The starting design was a nanobody set against the strands of a MORN repeat variant from Actinomycetes, of which the sequence here may be a single domain.

Target sequence: MSPDATPDDATGPPLERTVLHRDGSLRARGGMLGDQQHGMWAWYRLDGTMLRSGSFDHGRQVGEWTTYDRSGAPYKVTRFPPAG

Starting nanobody: EVQLLESGGGEVQPGGSLRLSCAASGFTFSDYPMSWYRQAPGKQREWVSYINSDGNTNYAESVKGRFTISRDNAKNTLYLQMSSLRAEDTAVYYCAKLKYSGVTYDASNSNLVWGQGTLVTVKP

The two are predicted to dock like this:
């Protein structure tokens, strides 16, 4: 896999994407490069507590992805290899 | 061998600020998630904040908006910036390194290596 960091369809800093639950509360937030998730992302339960966080590199999960219990403490961590 | 050396504790008035540091050695600091815990007198040690190797963070509800965890991978140092301190924040603060072997692990099983702690006292 090439370490080329400049895909044709995504230039500039990632744009923020917000995803809502049906009741309008925050479900997820993170960056987009074009139509690919990029950078840090977080997902939230209906009660507003963080469910999961992790990073994407051009749409691929990378690094450490953490699932949190309702107190916010890390419950499970999964490592994904770096994109490069 | 892993060493975690906390500093920056002290006495402070309510509403004050402190910055805690944790100097890490004996492992590749940038590869590991780190946490802060605290233990008030007569209480069980409780989780305060978490930062993974990519900089993703989370916080206990009791400190959210007042405490900020950060890391400087070039200096092998974990930080906790505390502001708007209250009497209930009085505790020994510990940094902790998650033990990490393999792809997935259960972080709730206290798979942690601990520092010696630094005392924060918020005067009544």
């Amino acid at each position: 896999m090439s370490p080329d960091a400049t895909p044709d369809d995504a230039t500039g800093p990632p744009l923020e994407r917000t995803v809502l639950h049906r009741d309008g509360s925050l479900r997820a937030r993170g960056g987009m490069l074009g139509d690919q998730q990029h950078g840090m992302w977080a997902w939230y339960r209906l009660d507003g507590t963080m469910l999961r966080s992790g990073s994407f590199d051009h749409g691929r999960q990378v690094g450490e992805w953490t699932t949190y219990d309702r107190s916010g403490a890390p419950y499970k961590v999964t490592r994904f290899p770096p994109a490069g | 061998e892993v060493q975690l050396l906390e500093s920056g504790g002290g006495e402070v008035q309510p509403g004050g600020s402190l910055r805690l540091s944790c100097a890490a050695s004996g492992f590749t600091f940038s590869d590991y998630p780190m946490s802060w815990y605290r233990q008030a007198p007569g209480k069980q040690r409780e989780w305060v904040s978490y930062i993974n190797s990519d900089g993703n963070t989370n916080y206990a509800e009791s400190v959210k908006g007042r405490f900020t965890i950060s890391r400087d991978n070039a200096k092998n140092t974990l930080y906790l910036q505390m502001s708007s301190l209250r009497a209930e924040d009085t505790a020994v603060y510990y940094c902790a390194k998650l033990k990490y072997s393999g792809v997935t692990y259960d972080a709730s099983n206290s798979n942690l290596v601990w520092g010696q702690g630094t005392l924060v006292t918020v005067k009544p």

All structures were computed, and every verdict on binding came from prediction rather than measurement. Residues are numbered sequentially along each chain, not by an antibody scheme.

The nanobody's CDR3 lay alongside a target strand, with Val103, Tyr105 and Ala107 making main-chain hydrogen bonds to target Arg79, Val77 and Tyr75, respectively. Pro33 of CDR1 and Asn52, Ser53 and Asp54 of CDR2 gathered around target Glu64. Elsewhere in CDR2, Tyr50, Asn56 and Asn58 spread over the sheet, while framework Trp47 rested on the target loop from Gly72 to Pro74.

## Step 1: Positions 58 and 104

Tyrosine in place of Asn58, together with leucine in place of Thr104, was predicted to be very damaging. In the parent sequence, meaning the best design so far, Asn58 lay against target Met50 and Tyr68 and hydrogen-bonded to the Gly72 backbone. Thr104 touched target Lys76 and bonded to Thr78. Leucine cannot make that side-chain bond, and tyrosine needs more room than asparagine, but the variant could not be placed reliably and neither replacement could be blamed alone.

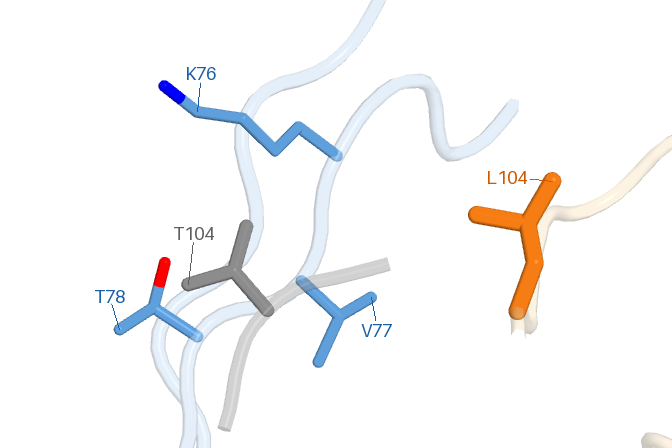
Leucine (orange) in place of Thr104 (gray), laid onto the parent's pose beside target Lys76, Val77 and Thr78 (blue). Each close-up shows one of several predicted models, with close polar atoms joined by dashes; the description keeps to bonds found in a majority of the models.

## Step 2: Position 50

With valine in place of Tyr50, the design ranked far lower. The tyrosine had hydrogen-bonded to target Thr66 and pressed against Thr66, Tyr68 and Pro74. No dependable pose emerged for the variant. Valine is short and has no hydroxyl, so it probably could not span this patch between sheet and loop.

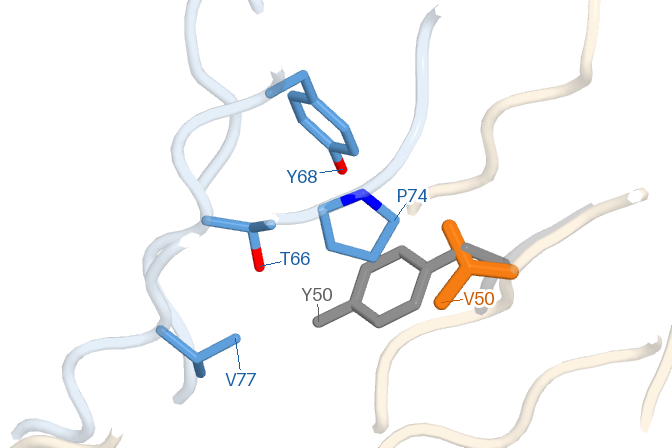
Valine in place of Tyr50, with target Thr66, Tyr68, Pro74 and Val77.

## Step 3: Position 104

Aspartate in place of Thr104 was expected to hurt badly. An acid beside target Lys76 might look attractive, yet the modelled binding mode became uncertain. Threonine's branched side chain suits an extended strand, and here it also bonded to target Thr78. Aspartate is a poor strand former and may have unsettled the CDR3 pairing.

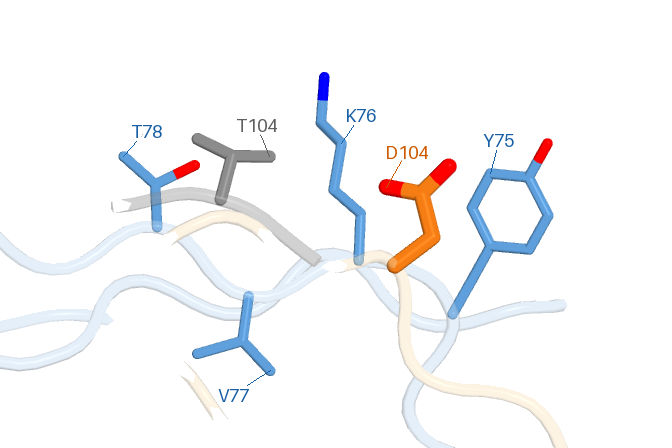
Aspartate in place of Thr104, superposed on the parent's pose near target Tyr75 through Thr78.

## Step 4: Position 103

Serine in place of Val103 was predicted to be advantageous, and this variant became the parent sequence. The main-chain bond to target Arg79 persisted, and the differences appeared elsewhere. Binder Leu98 now met target Pro74, and binder Tyr100 gained a hydrogen bond to target Glu64, although binder Asn56 let go of target Gly54 and Ser55. A smaller residue may have allowed CDR3 to settle more comfortably.

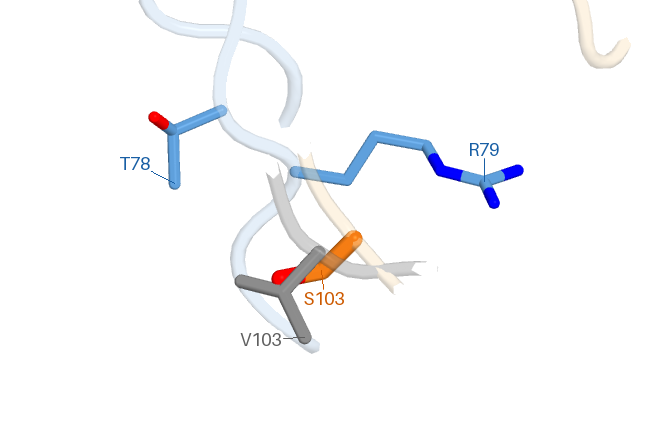
Serine in place of Val103, beside target Thr78 and Arg79.

## Step 5: Position 100

Threonine in place of Tyr100 ranked lower than the new parent. Tyrosine had reached target Glu64 with a hydrogen bond while lying against Val77 and Arg79, whereas threonine made no lasting contact. Binder Leu98 also left target Pro74. Gains between binder Thr104 and target Thr78, and binder Ala107 and target Pro74, apparently did not make up for the shorter reach.

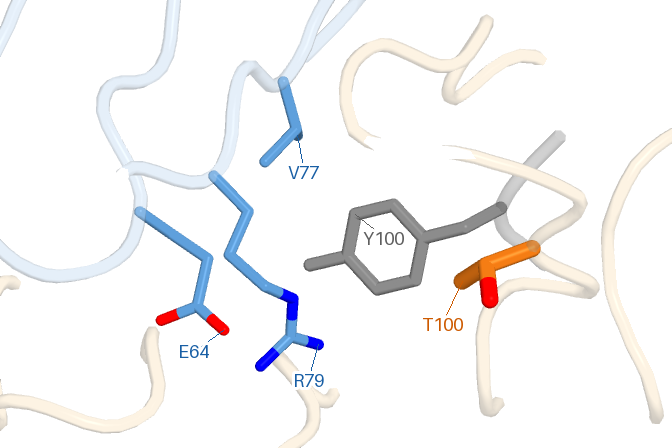
Threonine in place of Tyr100, with target Glu64, Val77 and Arg79.

## Step 6: Position 100

Tryptophan in place of Tyr100 gave what was expected to be a much weaker binder. Despite its size, it found no consistent hold on the target, though binder Asp54 picked up a bond to the backbone of target Glu64. Taken with threonine, this suggested that the site needed tyrosine's particular geometry, a flat ring with a hydroxyl at its tip.

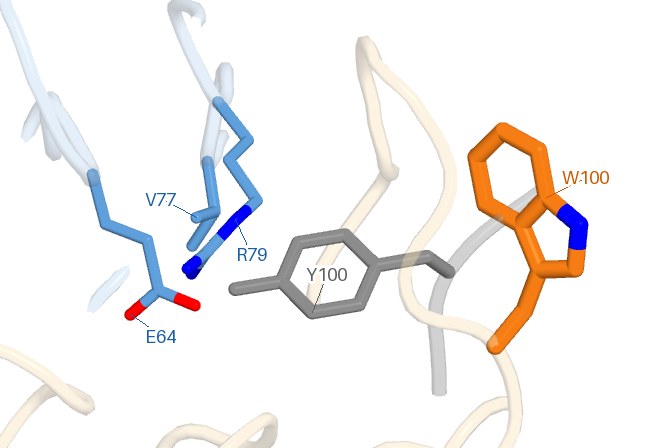
Tryptophan in place of Tyr100, with target Glu64, Val77 and Arg79.

## Step 7: Positions 56 and 103

Tyrosine in place of Asn56 and tryptophan in place of Ser103 were together predicted to be severely damaging. In this parent, Asn56 leaned on target Met40 and Ser103 paired with the backbone of target Arg79. Both sites received bulky rings, and no trustworthy arrangement of the complex resulted. Crowding was plausible, but the step did not separate the two effects.

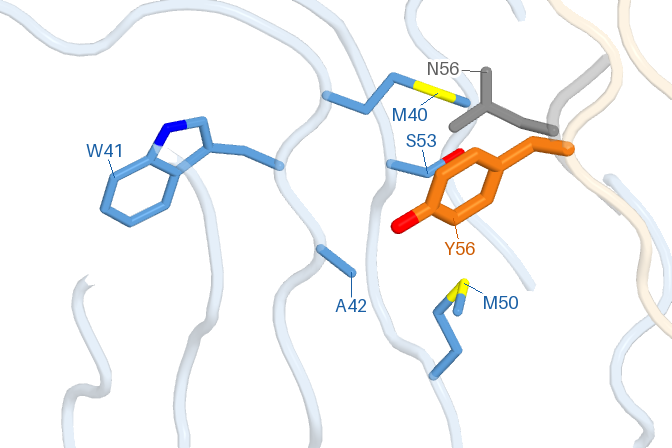
Tyrosine in place of Asn56, near target Met40, Trp41, Ala42, Met50 and Ser53.

## Step 8: Position 103

Tyrosine in place of Ser103 was expected to hurt. The backbone bond to target Arg79 survived, but the ring added no contact, and binder Leu98 lost touch with target Pro74. That contact had been absent with valine too, which hinted that larger side chains here changed how the rest of CDR3 sat.

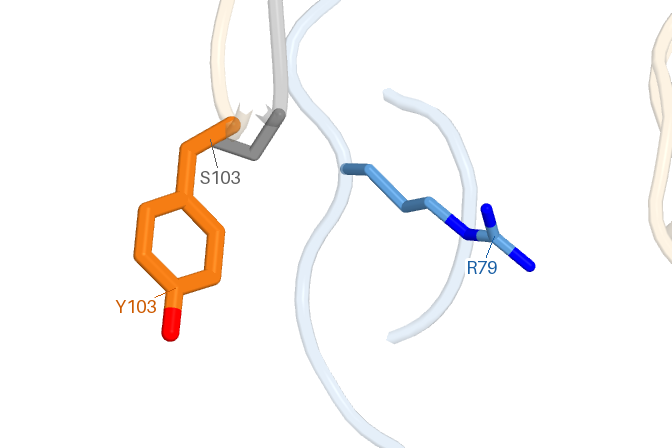
Tyrosine in place of Ser103, next to target Arg79.

## Step 9: Position 33

Histidine in place of Pro33 ranked far below the parent. Proline had sat directly against target Glu64, and with histidine the nanobody had no well-defined placement. The imidazole may have been too large for a spot where CDR2 and Tyr100 already converged on the same glutamate.

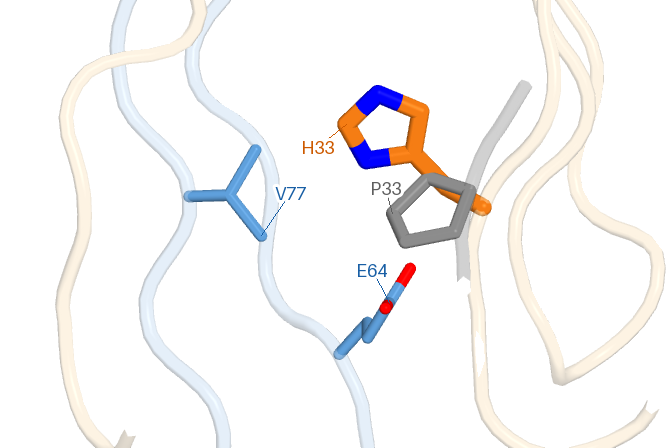
Histidine in place of Pro33, with target Glu64 and Val77.

## Step 10: Positions 33 and 54

Serine in place of Pro33, combined with arginine in place of Asp54, was expected to help, and both joined Ser103 in the parent sequence. Where proline had only rested on target Glu64, serine hydrogen-bonded to it through side chain and backbone. Proline has neither a hydroxyl nor an amide hydrogen to offer a carboxylate.

Asp54 had only grazed target Ser55, Gly63 and Glu64, while arginine lay against Val62. Removing a negative charge near Glu64 may also have been useful, although no salt bridge appeared. Because the replacements arrived together, their shares of the gain remained unknown.

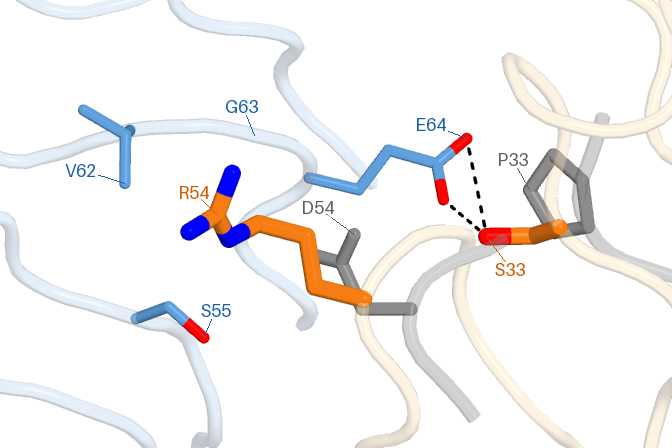
Arginine in place of Asp54 and serine in place of Pro33, with target Ser55, Val62, Gly63 and Glu64.

## Step 11: Positions 54 and 107

The design with serine in place of Arg54 and valine in place of Ala107 was expected to be a far weaker binder. Ser54 gave up target Val62 and merely brushed Met40 and Ser55. Val107 kept its backbone bond and packing with target Tyr75 and added Pro74. Further off, binder Ser33 and Tyr100 each lost a hydrogen bond to target Glu64, and Tyr100 came away from target Val77. This loosening probably mattered, but either replacement could have caused it.

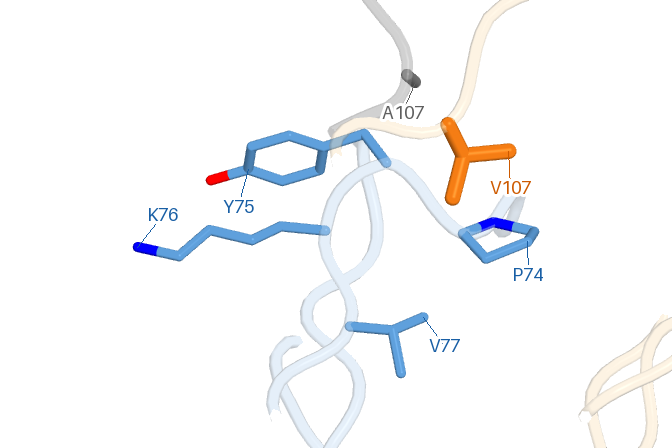
Valine in place of Ala107, beside target Pro74 through Val77.

## Step 12: Position 105

Histidine in place of Tyr105 was predicted to be highly damaging. The main chain still paired with target Val77, but the packing against that valine disappeared, as did binder Asn52's packing against target Glu64. New contacts from binder Arg54, Thr104 and Ala107 did not compensate. The smaller, more polar ring seemed a poor cover for a hydrophobic side chain.

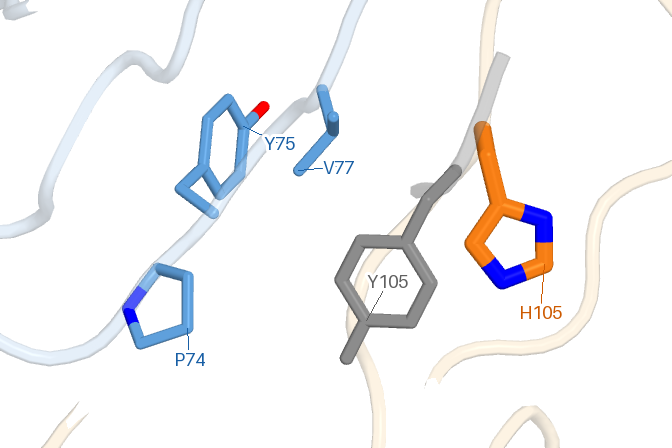
Histidine in place of Tyr105, with target Pro74, Tyr75 and Val77.

## Step 13: Positions 98 and 107

Alanine in place of Leu98, along with threonine in place of Ala107, ranked much lower. Leu98 had covered target Pro74, and Ala107 had fitted against target Tyr75 while bonding to its backbone. The variant's pose was too uncertain to read. Trimming the leucine may have removed useful packing, or a branched residue at 107 may have fitted poorly, as it might have in step 11. Neither was tested alone.

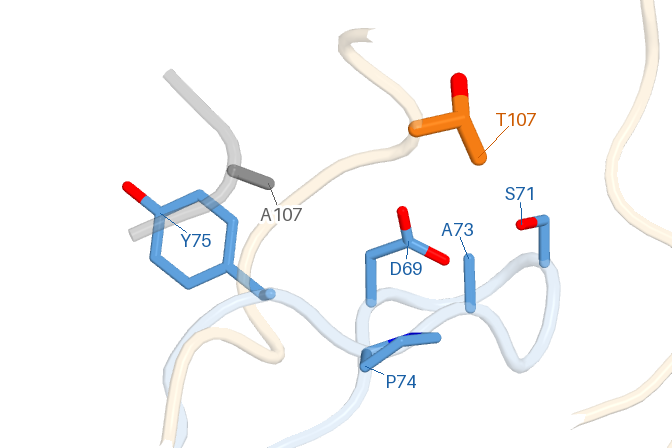
Threonine in place of Ala107, laid onto the parent's pose near target Asp69, Ser71, Ala73, Pro74 and Tyr75.

## Step 14: Position 103

Glycine in place of Ser103 was predicted to be tolerated, ranking about level, so the parent sequence kept serine. Glycine made the same main-chain bond to target Arg79. The serine hydroxyl therefore looked dispensable, and small size best explained why serine had outranked valine and tyrosine.

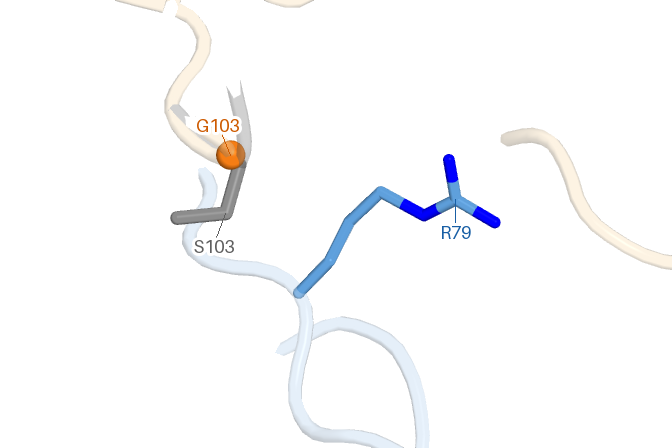
Glycine in place of Ser103, next to target Arg79.

## Step 15: Position 56

Glutamine in place of Asn56 left the ranking essentially unchanged and was not carried forward. In the current parent, Asn56 touched target Met40, Ser53 and Gly54, with hydrogen bonds to Ser55 and the Gly54 backbone. Glutamine stayed against Met40 and Gly54 and bonded to the backbones of target Trp41 and Gly54, while binder Asn52 lost its bond to the backbone of target Glu64. The longer amide appeared to trade one polar arrangement for a comparable one.

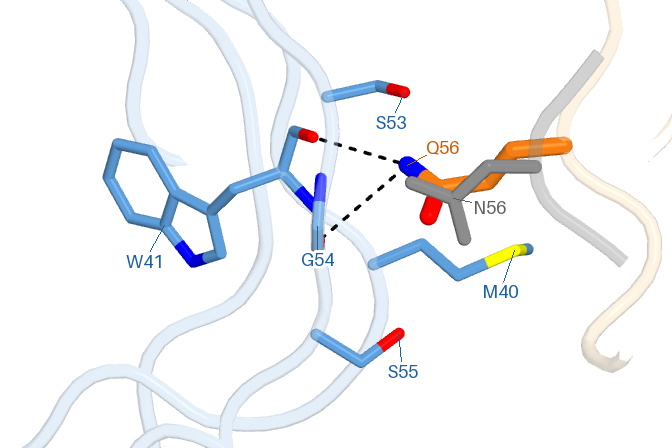
Glutamine in place of Asn56, with target Met40, Trp41, Ser53, Gly54 and Ser55.

## Step 16: Position 56

Tyrosine in place of Asn56, this time alone, was expected to hurt greatly. The ring lay on target Met40 and Met50, but the bonds to Gly54 and Ser55 were gone. Binder Asn52 also lost its grip on target Glu64, and binder Asn58 lost target Met50 while gaining packing on Gly72. A new bond from binder Tyr32 to target Arg79 did not rescue it. The site seemed to prefer an amide, and this replacement may have been enough to account for step 7.

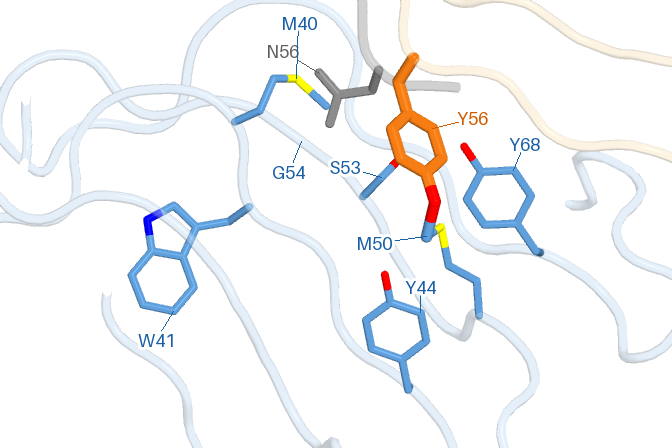
Tyrosine in place of Asn56, among target residues including Met40, Met50, Ser53 and Gly54.

## Step 17: Position 105

With isoleucine in place of Tyr105, the design ranked far lower. Like histidine, isoleucine preserved the backbone pairing with target Val77 but failed to pack against it. Binder Leu98 now touched that valine, and binder Thr104 and Ala107 gained contacts with target Thr78 and Pro74, to no avail. Hydrophobicity alone was apparently no substitute for tyrosine's broad ring.

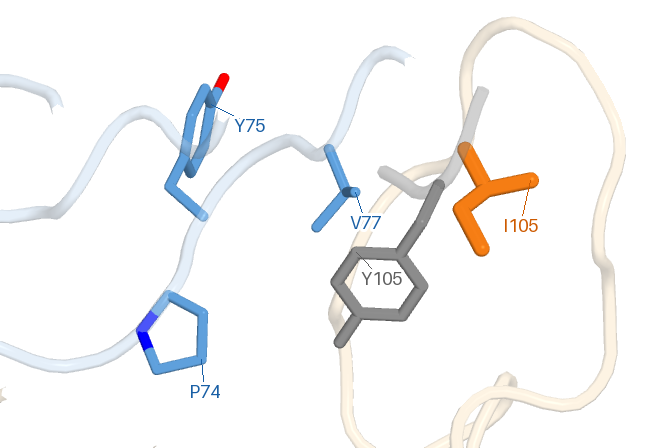
Isoleucine in place of Tyr105, with target Pro74, Tyr75 and Val77.

## The final design and what the target wants

The best design was the one from step 10, with serine in place of Pro33, arginine in place of Asp54 and serine in place of Val103. It ranked far higher than the start, and its interface was predicted with moderate confidence.

Final nanobody: EVQLLESGGGEVQPGGSLRLSCAASGFTFSDYSMSWYRQAPGKQREWVSYINSRGNTNYAESVKGRFTISRDNAKNTLYLQMSSLRAEDTAVYYCAKLKYSGSTYDASNSNLVWGQGTLVTVKP

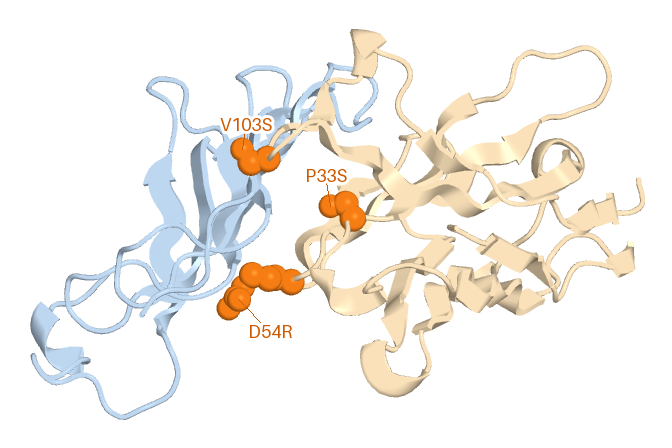
The whole final complex, with the target pale blue, the binder pale orange and the side chains that differ from the start as orange spheres.

The predictions favored a binder that paired CDR3 with the target strand from Tyr75 to Arg79. Along that pairing they preferred a small residue, serine or glycine, at binder position 103, threonine at 104, and tyrosine at 105 to cover target Val77. They also favored surrounding target Glu64 with hydrogen-bond donors, supplied by binder Ser33, Asn52, Ser53 and Tyr100, though Ser33 and the nearby Arg54 were supported only as a pair. Across the sheet, they wanted tyrosine at binder position 50 over target Thr66, Tyr68 and Pro74, and an amide at 56 beside target Gly54.

The predictions argued against large rings at binder positions 33, 56 and 103, aspartate at 104, and every substitute tried for Tyr50, Tyr100 or Tyr105. Leu98 and Ala107 looked worth keeping, though they were changed only in combinations, and Trp47 lay on the target loop but was never varied.